# A nanobody against a Rhizobium DUF4365 protein

Target, a DUF4365 domain-containing protein from Rhizobium leguminosarum: MDVKSSQGTGNAALHYAAWQLSRKGWNVMLTARNSKGSDLFCSNDAETIMFGVQSKGLTKRDPVGLGTNLHNLRSDWWIITIKAKTDAPICYIMTLNEVKELCHHSDPTKSRNGVSSIWLQPAGYDQPQFKEAWHRFETLK

Starting nanobody (VHH): DVQLVESGGGLVQPGGSLRLSCAASESPFSDYYTAWYRQGPGEQRELVAVIMPDDGTAYADSVKGRFTISRDNAKNMVYLLMSNLRPEDTAVYYCNRGRGSPWGQGTQVTVSS

Structure prediction before any mutation:
């Protein structure tokens, strides 16, 4: 995956997630450029629910890279979009805790720098309870 | 729920600057989404800026590049720095953390020549 392809995939996933959230009744704002954390901020019309969303886009059913330190993962909600550059993307809605609980650490003895990388494998995110589970945001009372 | 207290409003000429403050008595802002809203005469309240627990920020298109939201965790304060103010920025400004928190009295910003 080259840098340009990855950037385009991420953009497609982000705007698709924003569109889905908007049409489902959320007020959606993209975060400031170079902002830490969430890619989206969402709220309801009553202004009683507010949440941030981390968006991850993939062209295929691939692992999601999470870096090397779980403490750097900060957004409350995650939307993982596969098939992001097609007309039929698939979204998986997960909480930060679920991402942390289901991710895997690579074997540091096999890495070049002795540092474990962290991955959310398809087996972790591609589960029925996360698939197209947009209703989960409505449980934030 | 503890009501937030807005301050820092005033009368300013077009092109001027103001810094609004949002204070809470006990609950740390670092655990909350904090948003600034404004309401002009006869208008609906509109979201202006938000700062999130993850330090992410977002802005309404009408204020991008002119307003900056920030949080000082040590002082437990959230600020809205407003620059290059225009007459259409005239409004009562409110901060709120959602979750059904009551609205404060707000702070009046008036931009007039």
């Amino acid at each position: 995956m080259d840098v340009k392809s990855s950037q385009g995939t991420g953009n497609a996933a982000l705007h698709y997630a924003a569109w889905q959230l908007s049409r489902k009744g959320w007020n959606v704002m993209l975060t400031a450029r170079n902002s830490k954390g969430s890619d989206l901020f969402c709220s309801n019309d009553a202004e009683t629910i507010m949440f941030g969303v981390q968006s991850k886009g993939l062209t295929k059913r691939d692992p999601v890279g999470l870096g090397t330190n779980l403490h750097n993962l900060r957004s409350d909600w995650w939307i993982i979009t596969i098939k992001a550059k097609t007309d039929a993307p698939i979204c998986y809605i997960m909480t930060l805790n679920e991402v942390k609980e289901l991710c895997h650490h690579s074997d540091p003895t096999k890495s070049r720098n002795g540092v474990s990388s962290i991955w959310l494998q398809p087996a972790g995110y591609d589960q029925p309870q996360f698939k197209e589970a947009w209703h989960r945001f409505e449980t934030l009372k | 729920d503890v009501q937030l207290v807005e301050s820092g409003g005033g009368l300013v000429q077009p092109g001027g600057s103001l810094r609004l403050s949002c204070a809470a008595s006990e609950s740390p802002f670092s655990d909350y989404y904090t948003a600034w809203y404004r309401q002009g005469p006869g208008e609906q309240r509109e979201l202006v800026a938000v700062i999130m627990p993850d330090d992410g920020t977002a802005y309404a298109d009408s204020v991008k590049g002119r307003f900056t939201i920030s949080r000082d965790n040590a002082k437990n304060m959230v600020y809205l720095l407003m620059s290059n103010l225009r007459p259409e920025d005239t409004a009562v400004y409110y901060c709120n953390r959602g979750r059904g928190s009551p609205w404060g009295q707000g702070t009046q910003v008036t931009v007039s020549s």

The target site combined a hydrophobic strand surface (M29, F41, M50, F51) with largely polar loops carrying S35 to S38, E47 and R74. The binder's Y33, in CDR1, lay on the strands, while CDR2 spanned strands and loops. Numbering is sequential along each chain and follows no antibody scheme. All structures and binding outcomes here were computed rather than measured.

## 1. Y33K + G56L

Prediction placed Y33K + G56L far below the starting design, the first reference. Binder Y33 had covered target F41, M50 and F51, and binder G56 had formed a backbone hydrogen bond with target K36. No reliable pose remained, perhaps because lysine brought charge onto a hydrophobic surface.

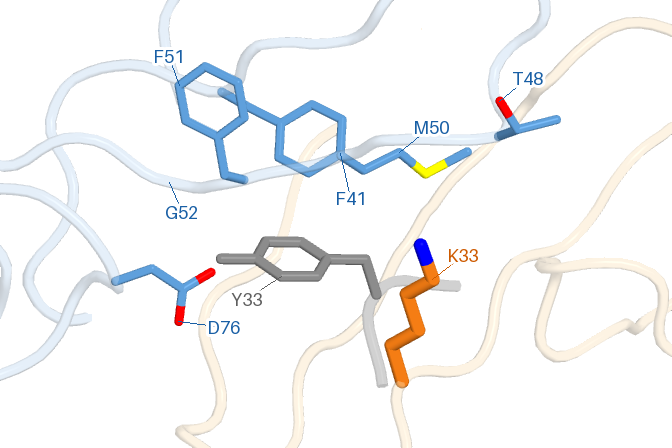
Y33K, with the old side chain gray, the new one orange, and target residues including F41, M50 and F51 blue. Each close-up shows one of several predicted models, with close polar atoms joined by dashes; some don't hold up in repeat predictions, and the text doesn't count them.

## 2. D54T + T57R + R99G

Against the reference, D54T + T57R + R99G ranked far lower for predicted binding. The original residues had hydrogen-bonded to the target: D54 to S38, T57 to A32 and S35, and R99 to T48. The variant could not be placed confidently, leaving the cause unresolved.

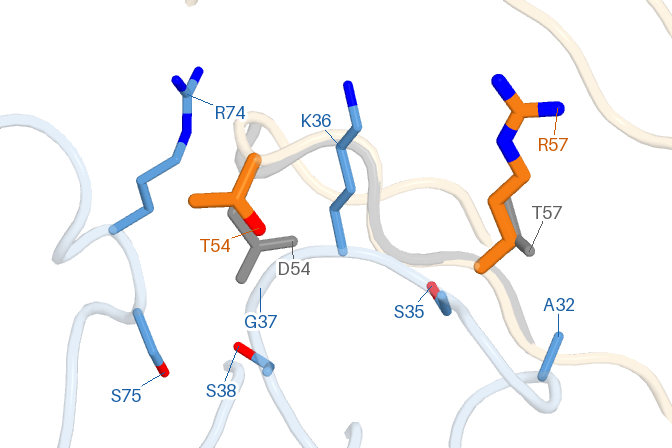
D54T + T57R overlaid on the earlier pose, near target A32, S35, S38 and R74.

## 3. P28F + G98Y + R99G

The P28F + G98Y + R99G variant was a stronger predicted binder and became the reference. Where binder G98 had only grazed the surface, Y98 packed against target F41, S43, E47 and M50 and hydrogen-bonded to S43. Binder G99 lost the backbone bond to target T48, binder Y37 and L47 lost some packing, and position 28 made no steady contact. The added ring plausibly outweighed these losses, although it was not tested alone.

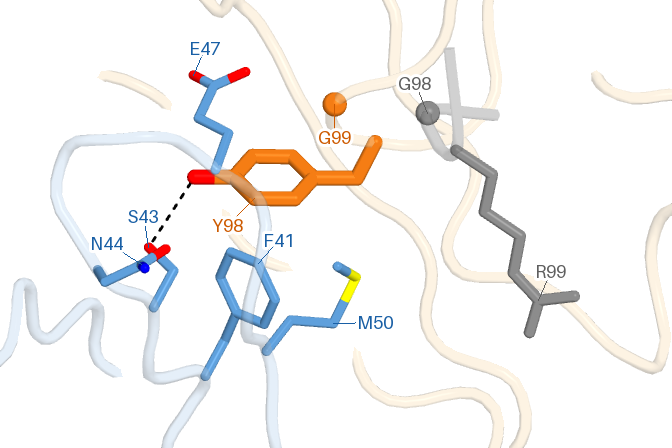
G98Y + R99G near target F41, S43, E47 and M50, with the old binder overlaid on the new pose.

## 4. Y33H + G99R

Modelling put Y33H + G99R far below the reference. Binder H33 still touched target F41, M50 and F51 but lacked tyrosine's bond to the target G52 backbone. The restored R99 merely brushed target K141, while binder Y98 lost its packing on target F41 and its bond to S43. Histidine may have been too small and polar for this patch.

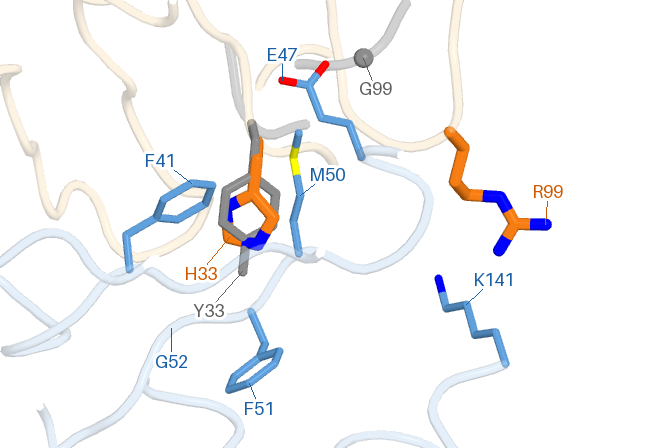
Y33H + G99R with target F41, M50, F51 and K141.

## 5. M52L + T57L

Compared with the reference, M52L + T57L ranked higher for predicted binding and was carried forward. Binder L52 kept target F41 while giving up S38. Binder L57 preserved the backbone bond to target A32 and added packing on S35, and binder A58 now reached target F41. The pair seemed to improve the fit of CDR2.

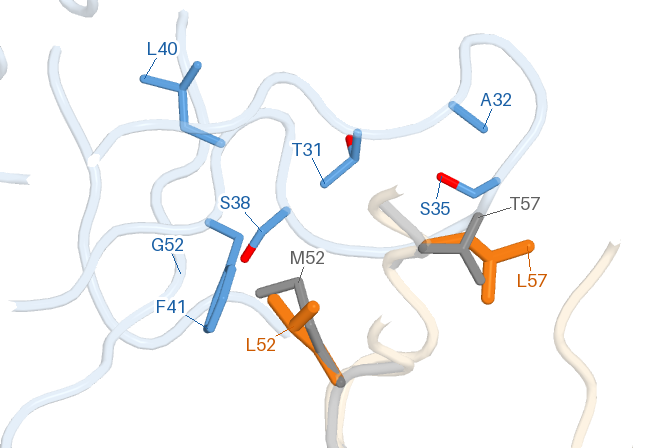
M52L + T57L with target A32, S35, S38 and F41.

## 6. D55V + L57G + A58P

The D55V + L57G + A58P variant was predicted to bind far more weakly than the reference. It had no dependable pose. Valine could not keep binder D55's salt bridge to target R74, and glycine removed the side chain resting on target S35. Proline may also have distorted the backbone where binder A58 had met target M29 and F41.

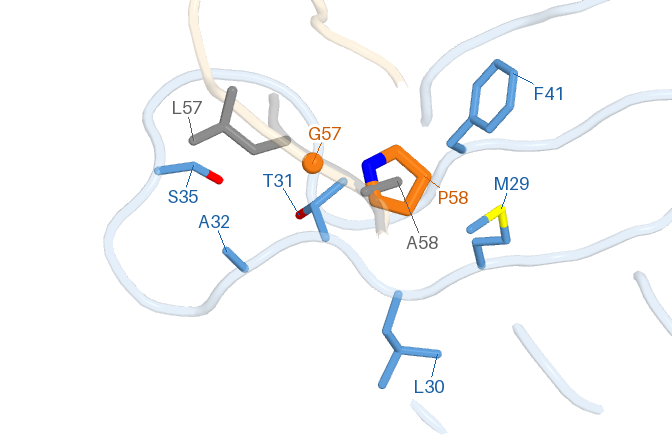
L57G + A58P overlaid on the earlier pose, near target M29, A32, S35 and F41.

## 7. Y33M + P53I

Computation placed Y33M + P53I far below the reference. Binder M33 retained contact with target F41, M50 and F51, without the G52 bond, and binder I53 lost proline's faint contact with target R74. A flexible chain may have replaced a flat ring poorly, or CDR2 may have needed proline's rigidity.

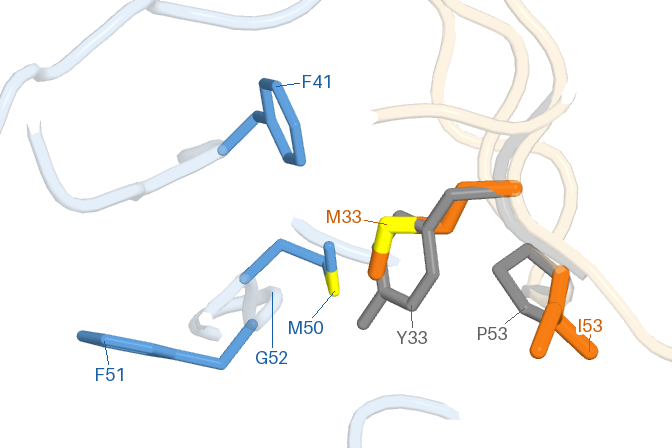
Y33M + P53I with target F41, M50, F51 and G52.

## 8. G56S + L57T + Y98W

Benchmarked against the reference, G56S + L57T + Y98W ranked far lower for modelled binding. Binder S56 traded the backbone bond to target K36 for packing on T31 and S38, and binder T57 lost the packing on target S35. Binder W98 covered the same residues as tyrosine but made no hydrogen bond to target S43, suggesting that aromatic bulk was not enough.

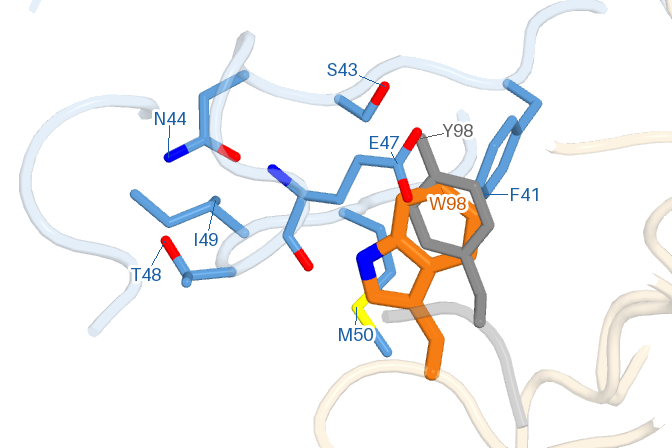
Y98W with target F41, S43, E47 and M50.

## 9. Y33K + V50L + D54N

The Y33K + V50L + D54N variant was a far weaker predicted binder than the reference. As in step 1, lysine at binder position 33 came with an uncertain pose. This step also enlarged binder V50 beside target F41 and neutralised binder D54 beside target S38 and R74, so any of the substitutions could have contributed.

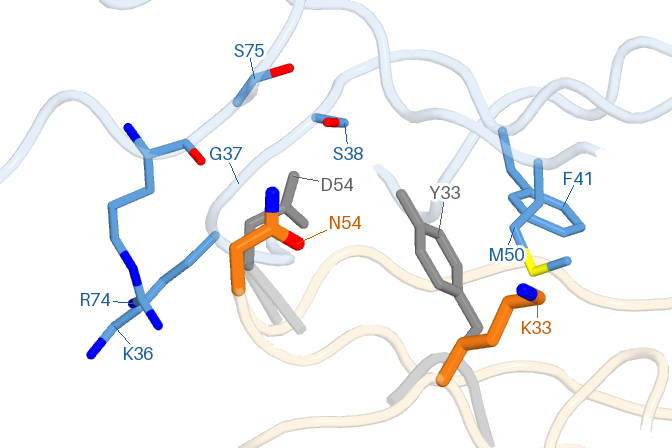
Y33K + D54N overlaid on the earlier pose, near target S38, F41, M50 and R74.

## 10. V50F + D55Y + G99N

Prediction put V50F + D55Y + G99N far below the reference. No convincing complex emerged. Phenylalanine may have crowded target F41, which binder V50 already touched, and tyrosine removed the charge paired with target R74. Binder G99 had only skimmed target E47.

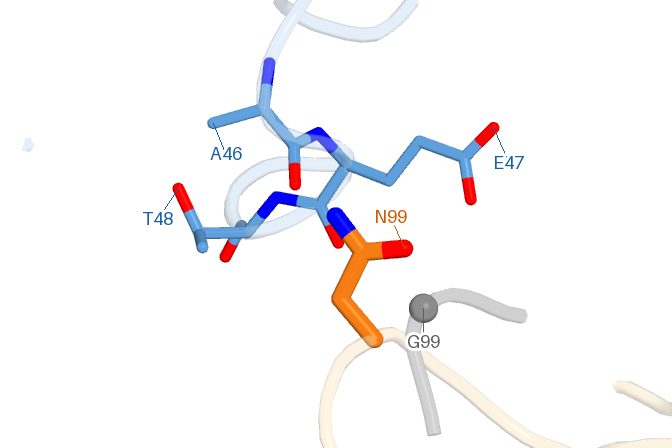
G99N overlaid on the earlier pose, near target A46, E47 and T48.

## 11. L52S + G56S + L57T

Relative to the reference, L52S + G56S + L57T ranked far lower for computed binding. Both serines touched target F41, and binder S56 bonded to the backbone of target S38 instead of K36. Binder position 57 lost its packing on target S35, and binder D55 its salt bridge to target R74. Small polar groups probably compensated poorly for the leucines.

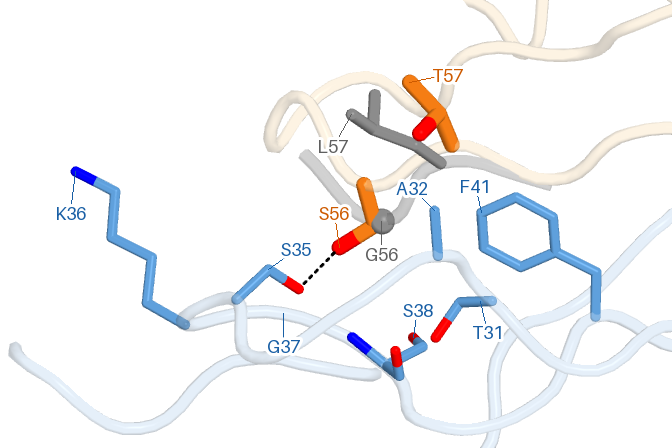
G56S + L57T with target S35, K36, S38 and F41.

## 12. D31G + Y33F + S101G

The D31G + Y33F + S101G variant was predicted to bind more strongly and became the reference. Binder F33 kept the packing on target F41, M50 and F51 without the bond to G52, implying that the ring mattered more than the hydroxyl. Binder positions 31 and 101 had no steady contacts before or after, so the contacts did not explain the gain.

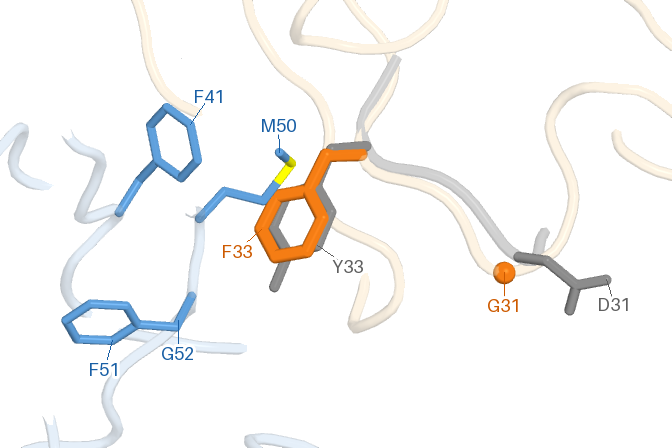
Y33F + D31G with target F41, M50, F51 and G52.

## 13. F33L + G56D + L57V

Modelling placed F33L + G56D + L57V far below the reference. Its pose was unreliable. The substitutions removed the ring facing target F41, shortened the side chain on target S35, and put a charge where binder G56 had lain lightly against the target loop around G37. Each was a plausible cost.

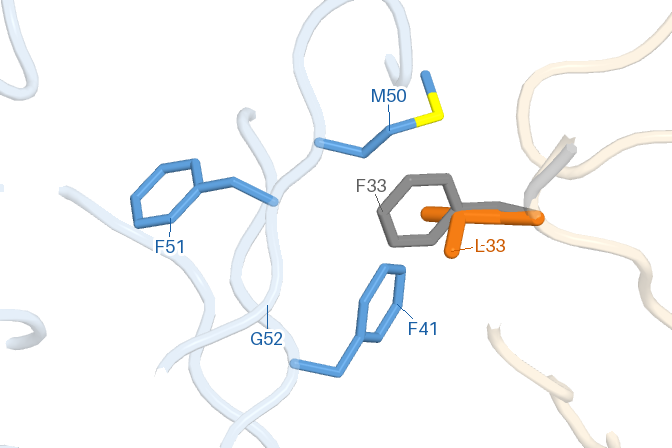
F33L overlaid on the earlier pose, near target F41, M50 and F51.

## 14. L52W + L57Y

Against the reference, L52W + L57Y ranked far lower for predicted binding. The binder's leucines had fitted against target F41 and S35, respectively. With rings in their place no trustworthy pose was found, suggesting limited room at one or both positions.

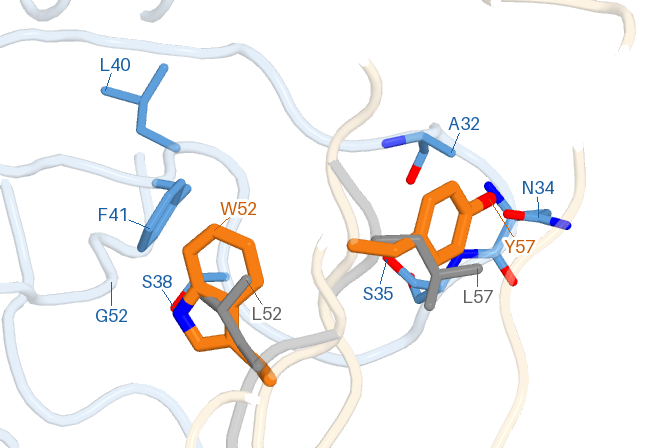
L52W + L57Y overlaid on the earlier pose, near target A32, S35 and F41.

## 15. G56S + Y59E + Y98I

The G56S + Y59E + Y98I variant was a far weaker modelled binder than the reference. Binder I98 kept target F41, E47 and M50 but lost S43, while binder E59 stayed peripheral. Binder S56 gained hydrogen bonds to target S35 and S38, yet binder D55 lost its salt bridge to target R74. The new bonds apparently did not repay the losses.

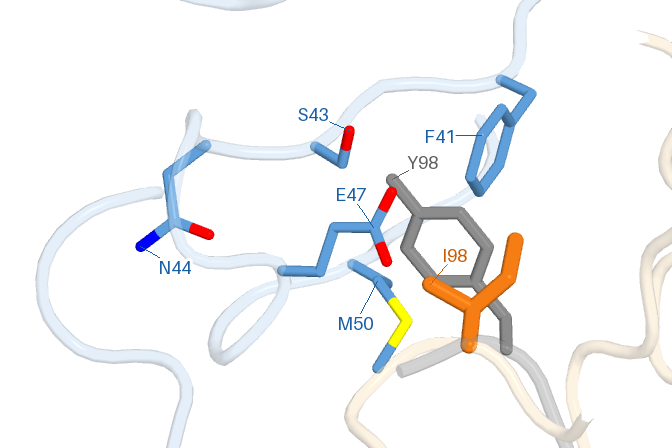
Y98I with target F41, S43, E47 and M50.

## 16. L52F + Y59V + Y98H

Computation put L52F + Y59V + Y98H far below the reference. The binder could not be positioned with confidence. Phenylalanine may have crowded target F41, and histidine may have been too short to reach target S43. Binder Y59 had made only glancing contact with target M29 and A32.

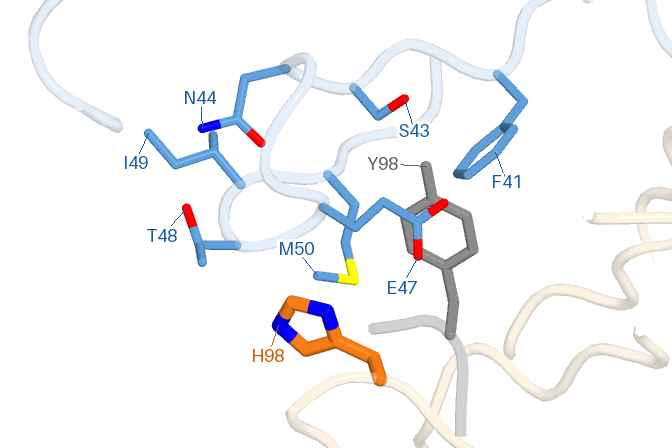
Y98H overlaid on the earlier pose, near target F41, S43, E47 and M50.

## What the target wants from a binder

The best design came from step 12 and ranked far above the start for predicted binding, with a confidently modelled interface. It carried P28F + D31G + Y33F + M52L + T57L + G98Y + R99G + S101G.

Final sequence: DVQLVESGGGLVQPGGSLRLSCAASESFFSGYFTAWYRQGPGEQRELVAVILPDDGLAYADSVKGRFTISRDNAKNMVYLLMSNLRPEDTAVYYCNRYGGGPWGQGTQVTVSS

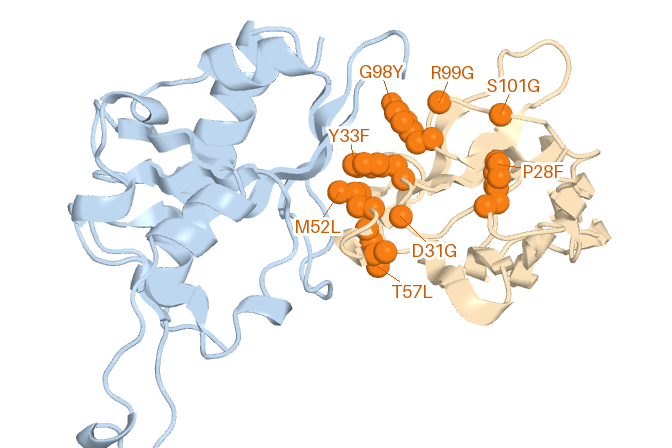
The final complex, with the target pale blue, the binder pale orange, and side chains that differ from the start as orange spheres.

The predictions favored aromatic rings over target F41 and M50: phenylalanine or tyrosine at binder position 33, and tyrosine at 98, where it also bonded to target S43. In CDR2 they favored small to medium aliphatic side chains, with binder V50, L52 and A58 around target F41 and binder L57 against target S35. At the polar edge they favored keeping binder D54 for target S38, binder D55 for target R74, and glycine at binder position 56.

They disfavored variants with lysine, histidine or an aliphatic residue at binder position 33, rings at 50, 52 or 57, loss of either CDR2 aspartate, or replacement of G56 or Y98. Because every step combined substitutions, these preferences remain inferences about the individual positions.